A minibinder against a galactitol-specific IIA protein

A loop methionine, followed directly by an aspartate, stood out at the binding site on the target, the PTS system galactitol-specific IIA component of Alkalibaculum bacchi. An 86-residue minibinder met this site mainly with its strands. All structures and binding outcomes here were computational estimates, and none was measured.

Target sequence: MGLQDFLNNDLVFIHTSARTSEEVFKQVADKAMSMDMITDAFLEKVTEREKNFPTGIETERFGVAIPHTNPEYVTKQFIAVVTSEEGVPFSRMDDANAQIKAKVIFVLGLNEPHTQLESLQAIMAVLQNDDKIQQILDSTDVEQVIKSILA

Starting binder: SQTQEAGGKRFTFRNIDGHAYLSIAPADEDPADVELVRLSRDGMQTVRLTLRDGTSYTVIAVYDEDDNAWYVVFGPEMMRFPVDDQ

Modelled complex:
């Protein structure tokens, strides 16, 4: 099992107009709910979790975020991908008093420990490759975004 | 105990009586008297680690049963702490 099992064409949001992390979470939650992948509490819980435990990461050239919440709010596993041309503010994991502008956001809906680790390892590998992040940002096609993540 | 450095910080992992603990200190300081935080085996968790001066940081931690090791993410970095360090 790898990222390809949880990346879903319907959960790729290219160049979001969202300006806040809460707006990103609502955009993802509305779609995931329509697909029966989350509980009613997911939106509130991912929003609260990000406030208390920020997931913003600054790479060499870009901001990225990996927001998630507890397994009990996920009924079918997914990884949603949101890109932003201007970047969405997220507080930094390694300095909660600092913000980054996240241009690629991986919203994780994972509820099994092995899946969580495998996906986290794969996402961290993407974060180590700024050229791949740039390819994701340059993509205007859902399948191209997924192909760039998986390449 | 085991130590690794990431992001200018030193992380110390200890397995005490079958329970995993993690602490954070500045990389250039002795980690004596730092707060130990117990880790859960219940999947991916966010953990708040606090320096002596009260500054707090978030890490993501997950236990892998097959590898018998803890994986810890701090910013752009991932560390591996085997339960049996040898």
């Amino acid at each position: 099992m790898g990222l390809q099992d949880f990346l879903n064409n319907d959960l790729v949001f290219i160049h979001t107009s969202a300006r806040t992390s809460e707006e990103v979470f609502k955009q993802v939650a509305d779609k995931a709910m329509s697909m029966d992948m989350i509980t009613d509490a997911f939106l509130e819980k991912v929003t609260e979790r990000e406030k208390n435990f920020p997931t913003g990461i600054e790479t060499e050239r870009f901001g990225v975020a990996i927001p998630h919440t507890n397994p009990e709010y996920v009924t079918k596993q997914f990884i949603a991908v949101v890109t932003s041309e201007e970047g969405v503010p997220f507080s930094r994991m390694d300095d909660a008093n600092a913000q980054i502008k996240a241009k690629v956001i991986f919203v994780l809906g994972l509820n099994e420990p092995h899946t969580q680790l495998e996906s986290l390892q794969a996402i961290m590998a993407v974060l180590q490759n700024d050229d791949k992040i740039q390819q994701i940002l340059d993509s205007t096609d859902v399948e191209q975004v997924i192909k760039s993540i998986l390449a | 105990s085991q130590t690794q450095e990431a992001g200018g910080k030193r992380f110390t992992f200890r397995n005490i009586d079958g329970h995993a603990y993690l602490s954070i200190a500045p990389a250039d300081e002795d980690p004596a008297d730092v707060e130990l935080v117990r880790l859960s085996r219940d999947g991916m968790q966010t953990v708040r680690l606090t320096l002596r001066d009260g500054t707090s940081y978030t890490v993501i931690a997950v236990y892998d049963e097959d590898d018998n090791a803890w994986y810890v993410v701090f910013g752009p970095e991932m560390m591996r702490f085997p339960v049996d360090d040898q």

Each mutant was compared with the parent, the best design up to that point. Substituted residues belong to the binder, and their contact partners to the target.

1. Phe74Asp was paired with Gly75Arg. Phe74 had packed against the target's Asp94, while Gly75 grazed Ile57, Met93, Asp94 and Met124. For this mutant, predicted affinity declined sharply. Arg75 packed on Ile57 and formed a salt bridge with Asp94, but Asp74 found no steady partner. Replacing a ring with a negative charge near Asp94 may have outweighed the new bridge.

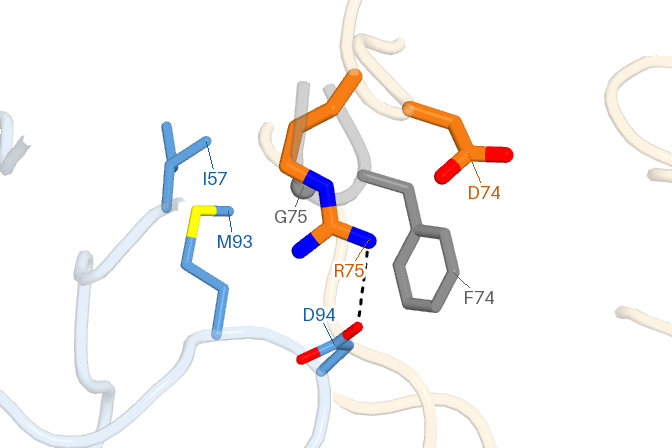
Phe74Asp and Gly75Arg near target Ile57, Met93 and Asp94, with old side chains gray, new ones orange and target residues blue. Dashes in these pictures mark polar contacts in a single prediction; the text counts only contacts that most of the models share.

2. Val62Ala and Pro76Ala came next. Val62 had touched the target's Leu117; Pro76 had packed on Ile57 and hydrogen-bonded through its backbone to Gln128. The binder ended up with about the same predicted affinity, so the parent stayed. Ala62 still reached Leu117, and Ala76 lost Ile57 but kept the hydrogen bond, which probably needed no particular side chain.

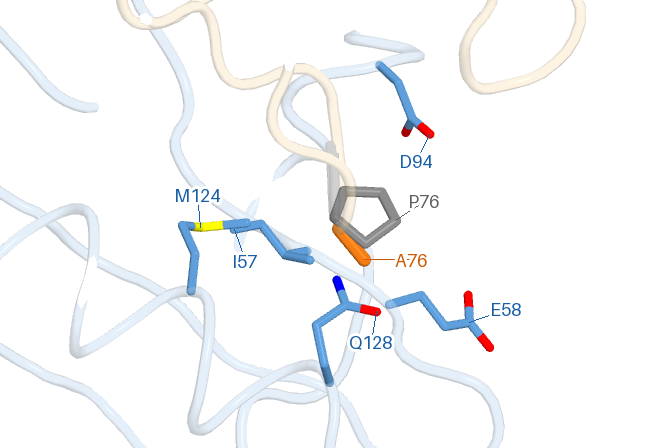
Pro76Ala with target Ile57, Met124 and Gln128.

3. Met44Gln accompanied Asp64Val. Met44 had packed on the target's His68 and Gln116, with a backbone hydrogen bond to the latter, and Asp64 had touched Leu117. When this pair was modeled, the complex was strongly destabilized. Both positions kept their contacts, and Gln44 added a hydrogen bond to His68. However, the binder's Val62 left Leu117 and its Val73 left Leu120, so poorer nonpolar packing may have been responsible.

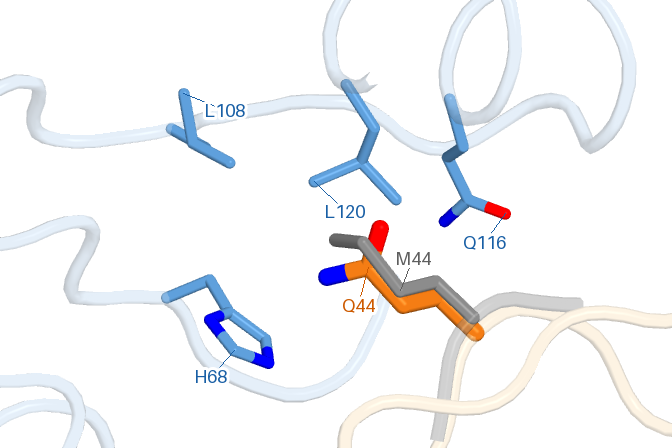
Met44Gln with target His68, Gln116 and Leu120.

4. Arg48Leu was combined with Met78Tyr. Arg48 had packed on the target's Phe53 and hydrogen-bonded to the Asn52 backbone; Met78 had lain against Leu120 and Gln121. The model indicated impaired binding. Leu48 kept only Phe53, and Tyr78 shifted to Met124. A rigid ring perhaps fitted this helix less well than a flexible methionine, though the two substitutions could not be separated.

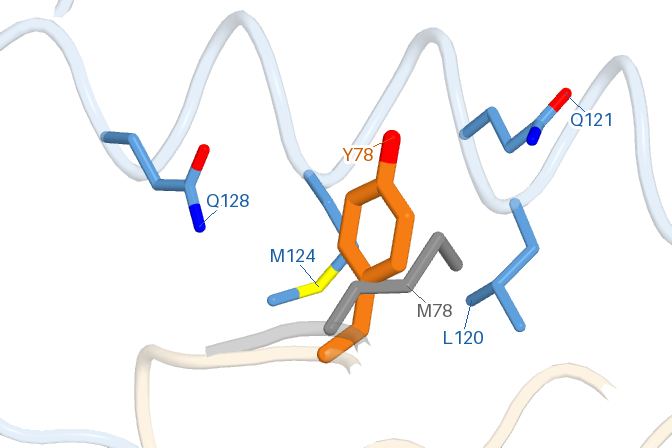
Met78Tyr with target Leu120, Gln121 and Met124.

5. Thr46Ile joined Phe74Glu. Thr46 had hydrogen-bonded to the target's Arg49 and touched Phe53, while Phe74 rested on Asp94. These substitutions appeared to leave predicted affinity lower. The binder adopted a different pose, with Ile46 on Ile66, His68 and Met93, and Glu74 without a steady contact. Isoleucine cannot replace a hydroxyl's hydrogen bond, and an acid at 74 again seemed ill suited to Asp94.

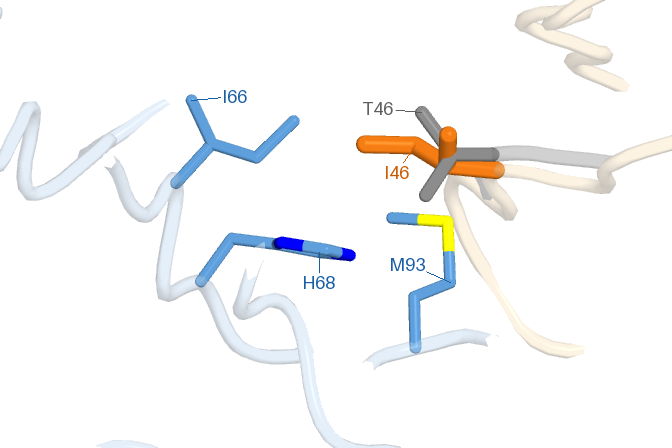
Thr46Ile with target Ile66, His68 and Met93, the old binder overlaid on the new pose.

6. Arg48Asn and Pro76Lys altered the residues that contacted the target's Asn52 and Phe53, and Ile57 and Gln128, respectively. Predicted affinity held steady, and the parent was retained. Asn48 kept Phe53 and Lys76 kept the backbone bond to Gln128. The bond to Asn52 vanished without evident cost, suggesting that its loss alone did not explain mutant 4.

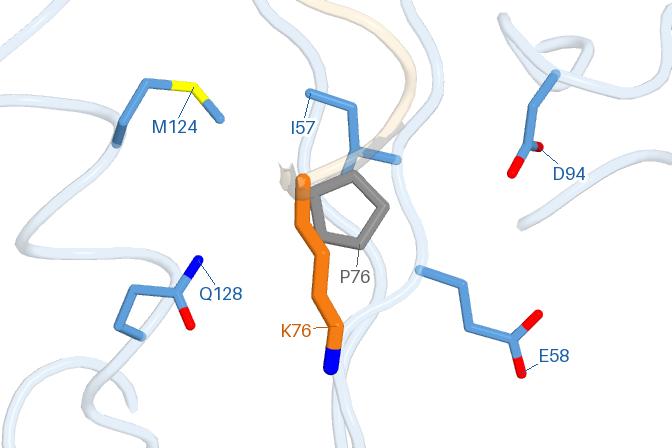
Pro76Lys with target Ile57, Glu58 and Gln128.

7. Arg48Phe was tested with Tyr57Arg. Arg48 had engaged the target's Asn52 and Phe53, and Tyr57 had covered Asp94 and Asp95. The binder ended up binding much worse in the model. Phe48 still packed on Phe53, whereas Arg57 traded its packing for a hydrogen bond to the Asp94 backbone. That lost packing may have mattered, and the positive charge earned no salt bridge in return.

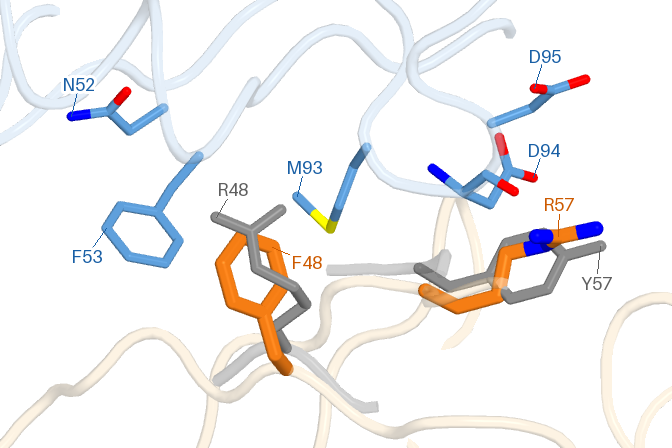
Arg48Phe and Tyr57Arg with target Asn52, Phe53, Asp94 and Asp95.

8. Val73Lys was paired with Glu77Phe. Val73 had sat among the target's Met93, Leu120 and Met124, whereas Glu77 only brushed Met124. When these were modeled, the complex was severely destabilized. No reliable pose emerged, so new contacts could not be assigned. Placing a charge among three nonpolar side chains was the likeliest cause.

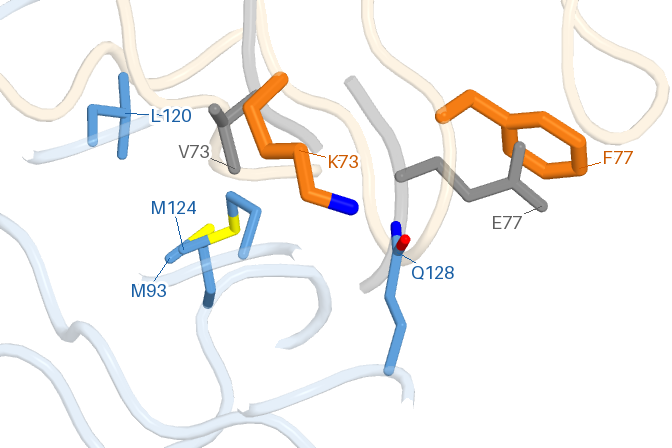
Val73Lys and Glu77Phe with target Met93, Leu120 and Met124.

9. Gly75Pro and Glu77Arg replaced residues that had only skimmed the target, both near its Met124. The calculation pointed to impaired binding. Pro75 packed on Ile57, Met93 and Met124, and Arg77 remained peripheral. Despite further new contacts, the binder's Val73 lost Met93 and its Pro76 lost Ile57. As in mutant 1, a side chain at 75 may have crowded or strained the loop.

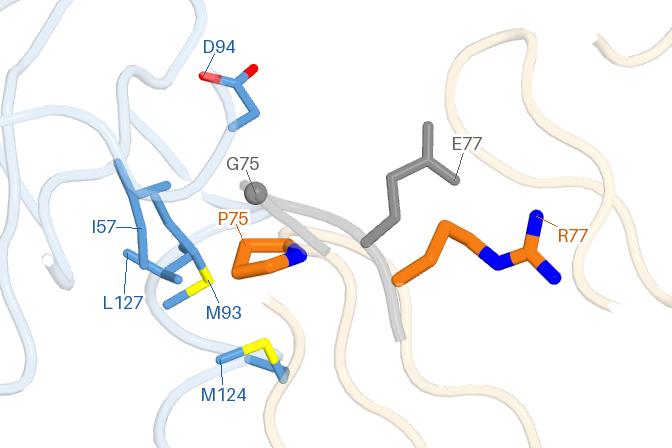
Gly75Pro and Glu77Arg with target Ile57, Met93 and Met124.

10. Thr46Asp came with Pro76Asn. Thr46 had contacted the target's Arg49 and Phe53, and Pro76 its Ile57 and Gln128. The pair left predicted affinity higher, and this mutant became the parent. Asp46 formed a salt bridge with Arg49, kept Phe53, and gained packing and a hydrogen bond with His68. Asn76 retained just the backbone bond. The carboxylate's fit to its two polar partners probably helped, though it was not tested alone.

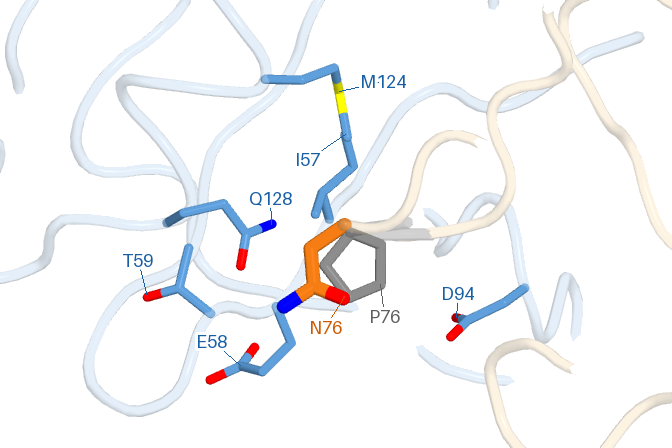
Pro76Asn with target Ile57, Thr59 and Gln128.

11. Thr58Phe was combined with Ile60Thr. Thr58 had packed on the target's Phe53 and Met93 and shared a backbone hydrogen bond with Met93; Ile60 had packed on Ile66, His68 and Met93. For this mutant, computed affinity declined. Phe58 added Pro54 and Ala96, but Thr60 made only glancing contacts, and the binder's Arg48 lost Asn52 and Phe53. Threonine was probably too small and polar at 60, and the ring may have displaced Arg48.

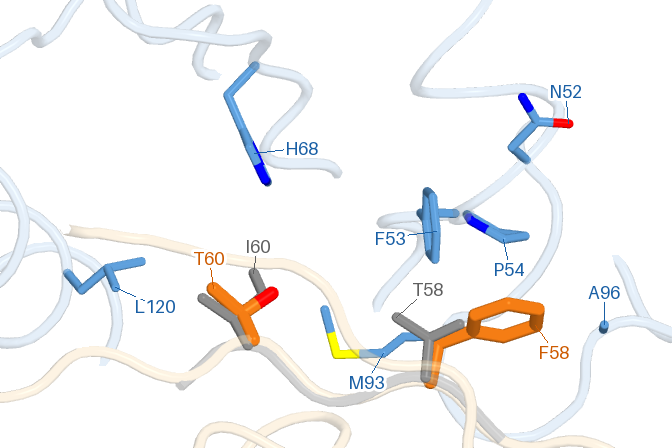
Thr58Phe and Ile60Thr with target Phe53, Pro54, His68 and Met93.

12. Met44Val accompanied Met78Asn. In this parent, Met44 had reached the target's His68, Gln116 and Leu120, and Met78 its Leu120 and Gln121. The binder was predicted to end up binding worse. Val44 held only Gln116, while Asn78 hydrogen-bonded to Gln121 and touched Met124. Both had left Leu120, suggesting that the long nonpolar reach of methionine was useful.

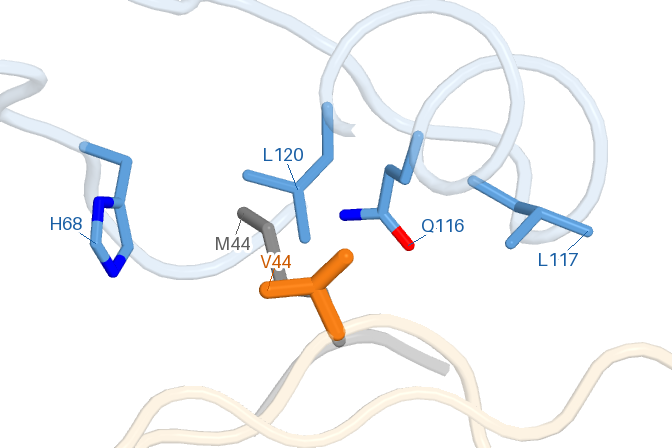
Met44Val with target His68, Gln116 and Leu120.

13. Tyr57Met joined Glu77Val. Tyr57 had packed on the target's Asp94 and Asp95, and Glu77 had grazed Met124. The modeled complex was essentially unaffected, so the parent stayed. Met57 kept Asp94, and Val77 had no lasting contact. Unlike arginine, methionine preserved some packing at 57, which was apparently enough.

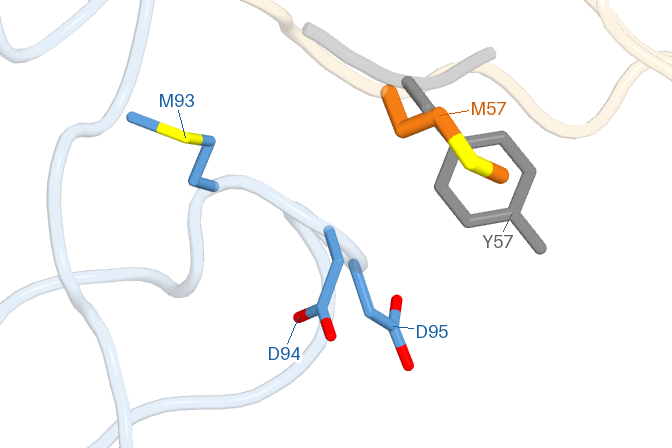
Tyr57Met with target Met93, Asp94 and Asp95.

14. Val62Ile and Phe74Tyr enlarged residues that had touched the target's Leu117 and Asp94, respectively. The model indicated roughly unaltered binding, and neither was carried forward. Ile62 extended to Pro113 and Gln116, while Tyr74 stayed on Asp94. Position 62 seemed tolerant of size, and tyrosine preserved the ring that the acids at 74 had lacked.

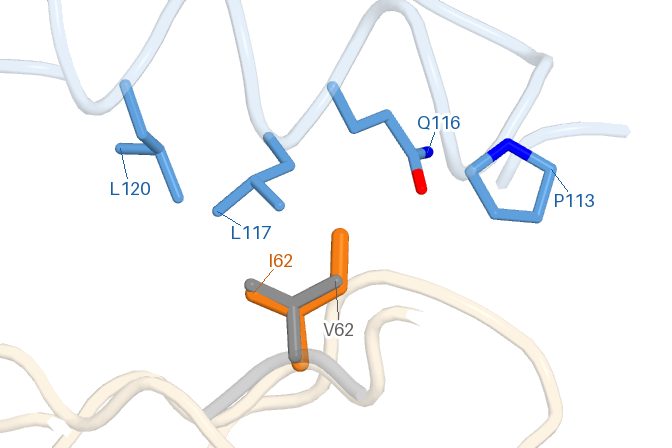
Val62Ile with target Pro113, Gln116 and Leu117.

15. Thr58Asn was paired with Tyr71Asn. Thr58 had contacted the target's Phe53 and Met93, and Tyr71 its Leu117. These substitutions appeared to leave predicted affinity higher, making this mutant the parent. Asn58 kept Phe53 but lost Met93, backbone bond included, and Asn71 still touched Leu117. The binder's Val73 regained the Met93 contact it had lost in mutant 10, but the contacts did not clearly explain the gain.

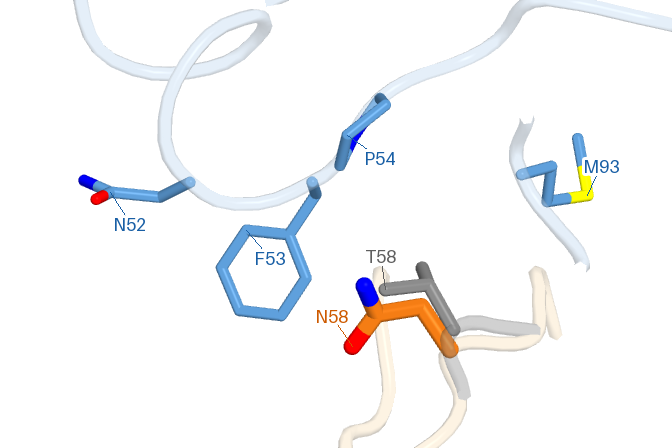
Thr58Asn with target Asn52, Phe53 and Met93.

16. Asp46Trp came with Val73Ile. Asp46 had engaged the target's Arg49, Phe53 and His68, and Val73 its Met93, Leu120 and Met124. For this mutant, predicted affinity fell steeply. The pose changed, placing Trp46 on Ile57, Ile66, Met93 and Met124, and Ile73 on Leu117, Leu120 and Gln121. As with isoleucine earlier, a hydrophobic residue at 46 may have abandoned Arg49 for the nonpolar patch.

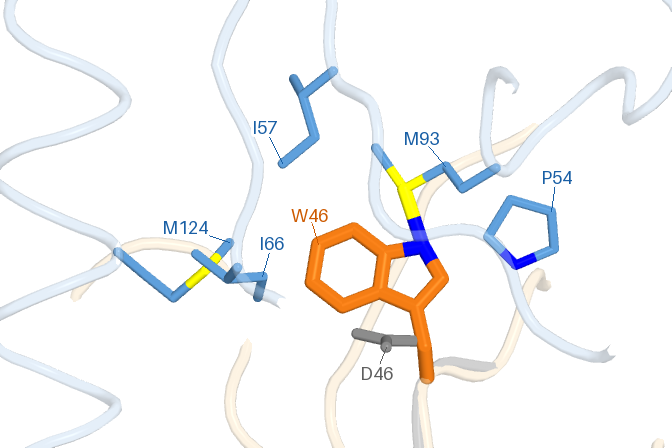
Asp46Trp with target Ile57, Ile66, Met93 and Met124, the old binder overlaid on the new pose.

The best design was mutant 15, carrying Thr46Asp, Thr58Asn, Tyr71Asn and Pro76Asn. It was predicted to bind far better than the starting binder, with a confidently modeled interface.

Final binder: SQTQEAGGKRFTFRNIDGHAYLSIAPADEDPADVELVRLSRDGMQDVRLTLRDGTSYNVIAVYDEDDNAWNVVFGNEMMRFPVDDQ

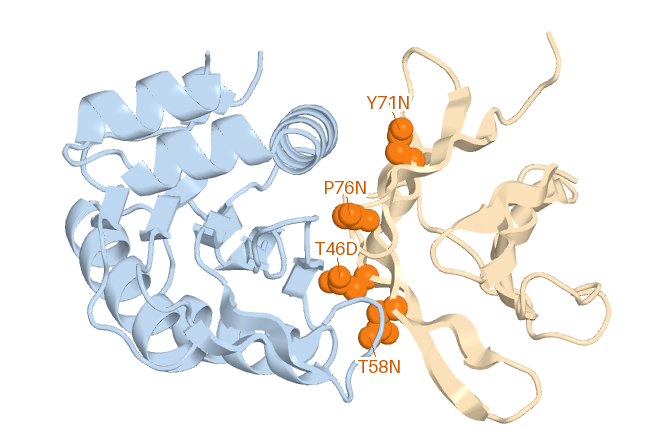
The final complex, with the target pale blue, the binder pale orange and side chains differing from the start as orange spheres.

Because substitutions came in pairs, lessons about single positions remained inferences. The predictions favored a nonpolar core: the binder's Ile60 against the target's Ile66, His68 and Met93, Val73 among Met93, Leu120 and Met124, and long methionines at 44 and 78 along the helix bearing Gln116 and Leu120. Beside this core, they favored aspartate at 46, facing the target's Arg49 and His68. Against the target's Asp94, they preferred uncharged packing, from an aromatic ring at 74 and tyrosine or methionine at 57. Asparagines suited 58 and 71 together, while 62 and 76 tolerated several side chains.

The predictions disfavored hydrophobic residues at 46, lysine at 73, acids at 74, replacement of Gly75, and trading nonpolar packing for an extra polar contact.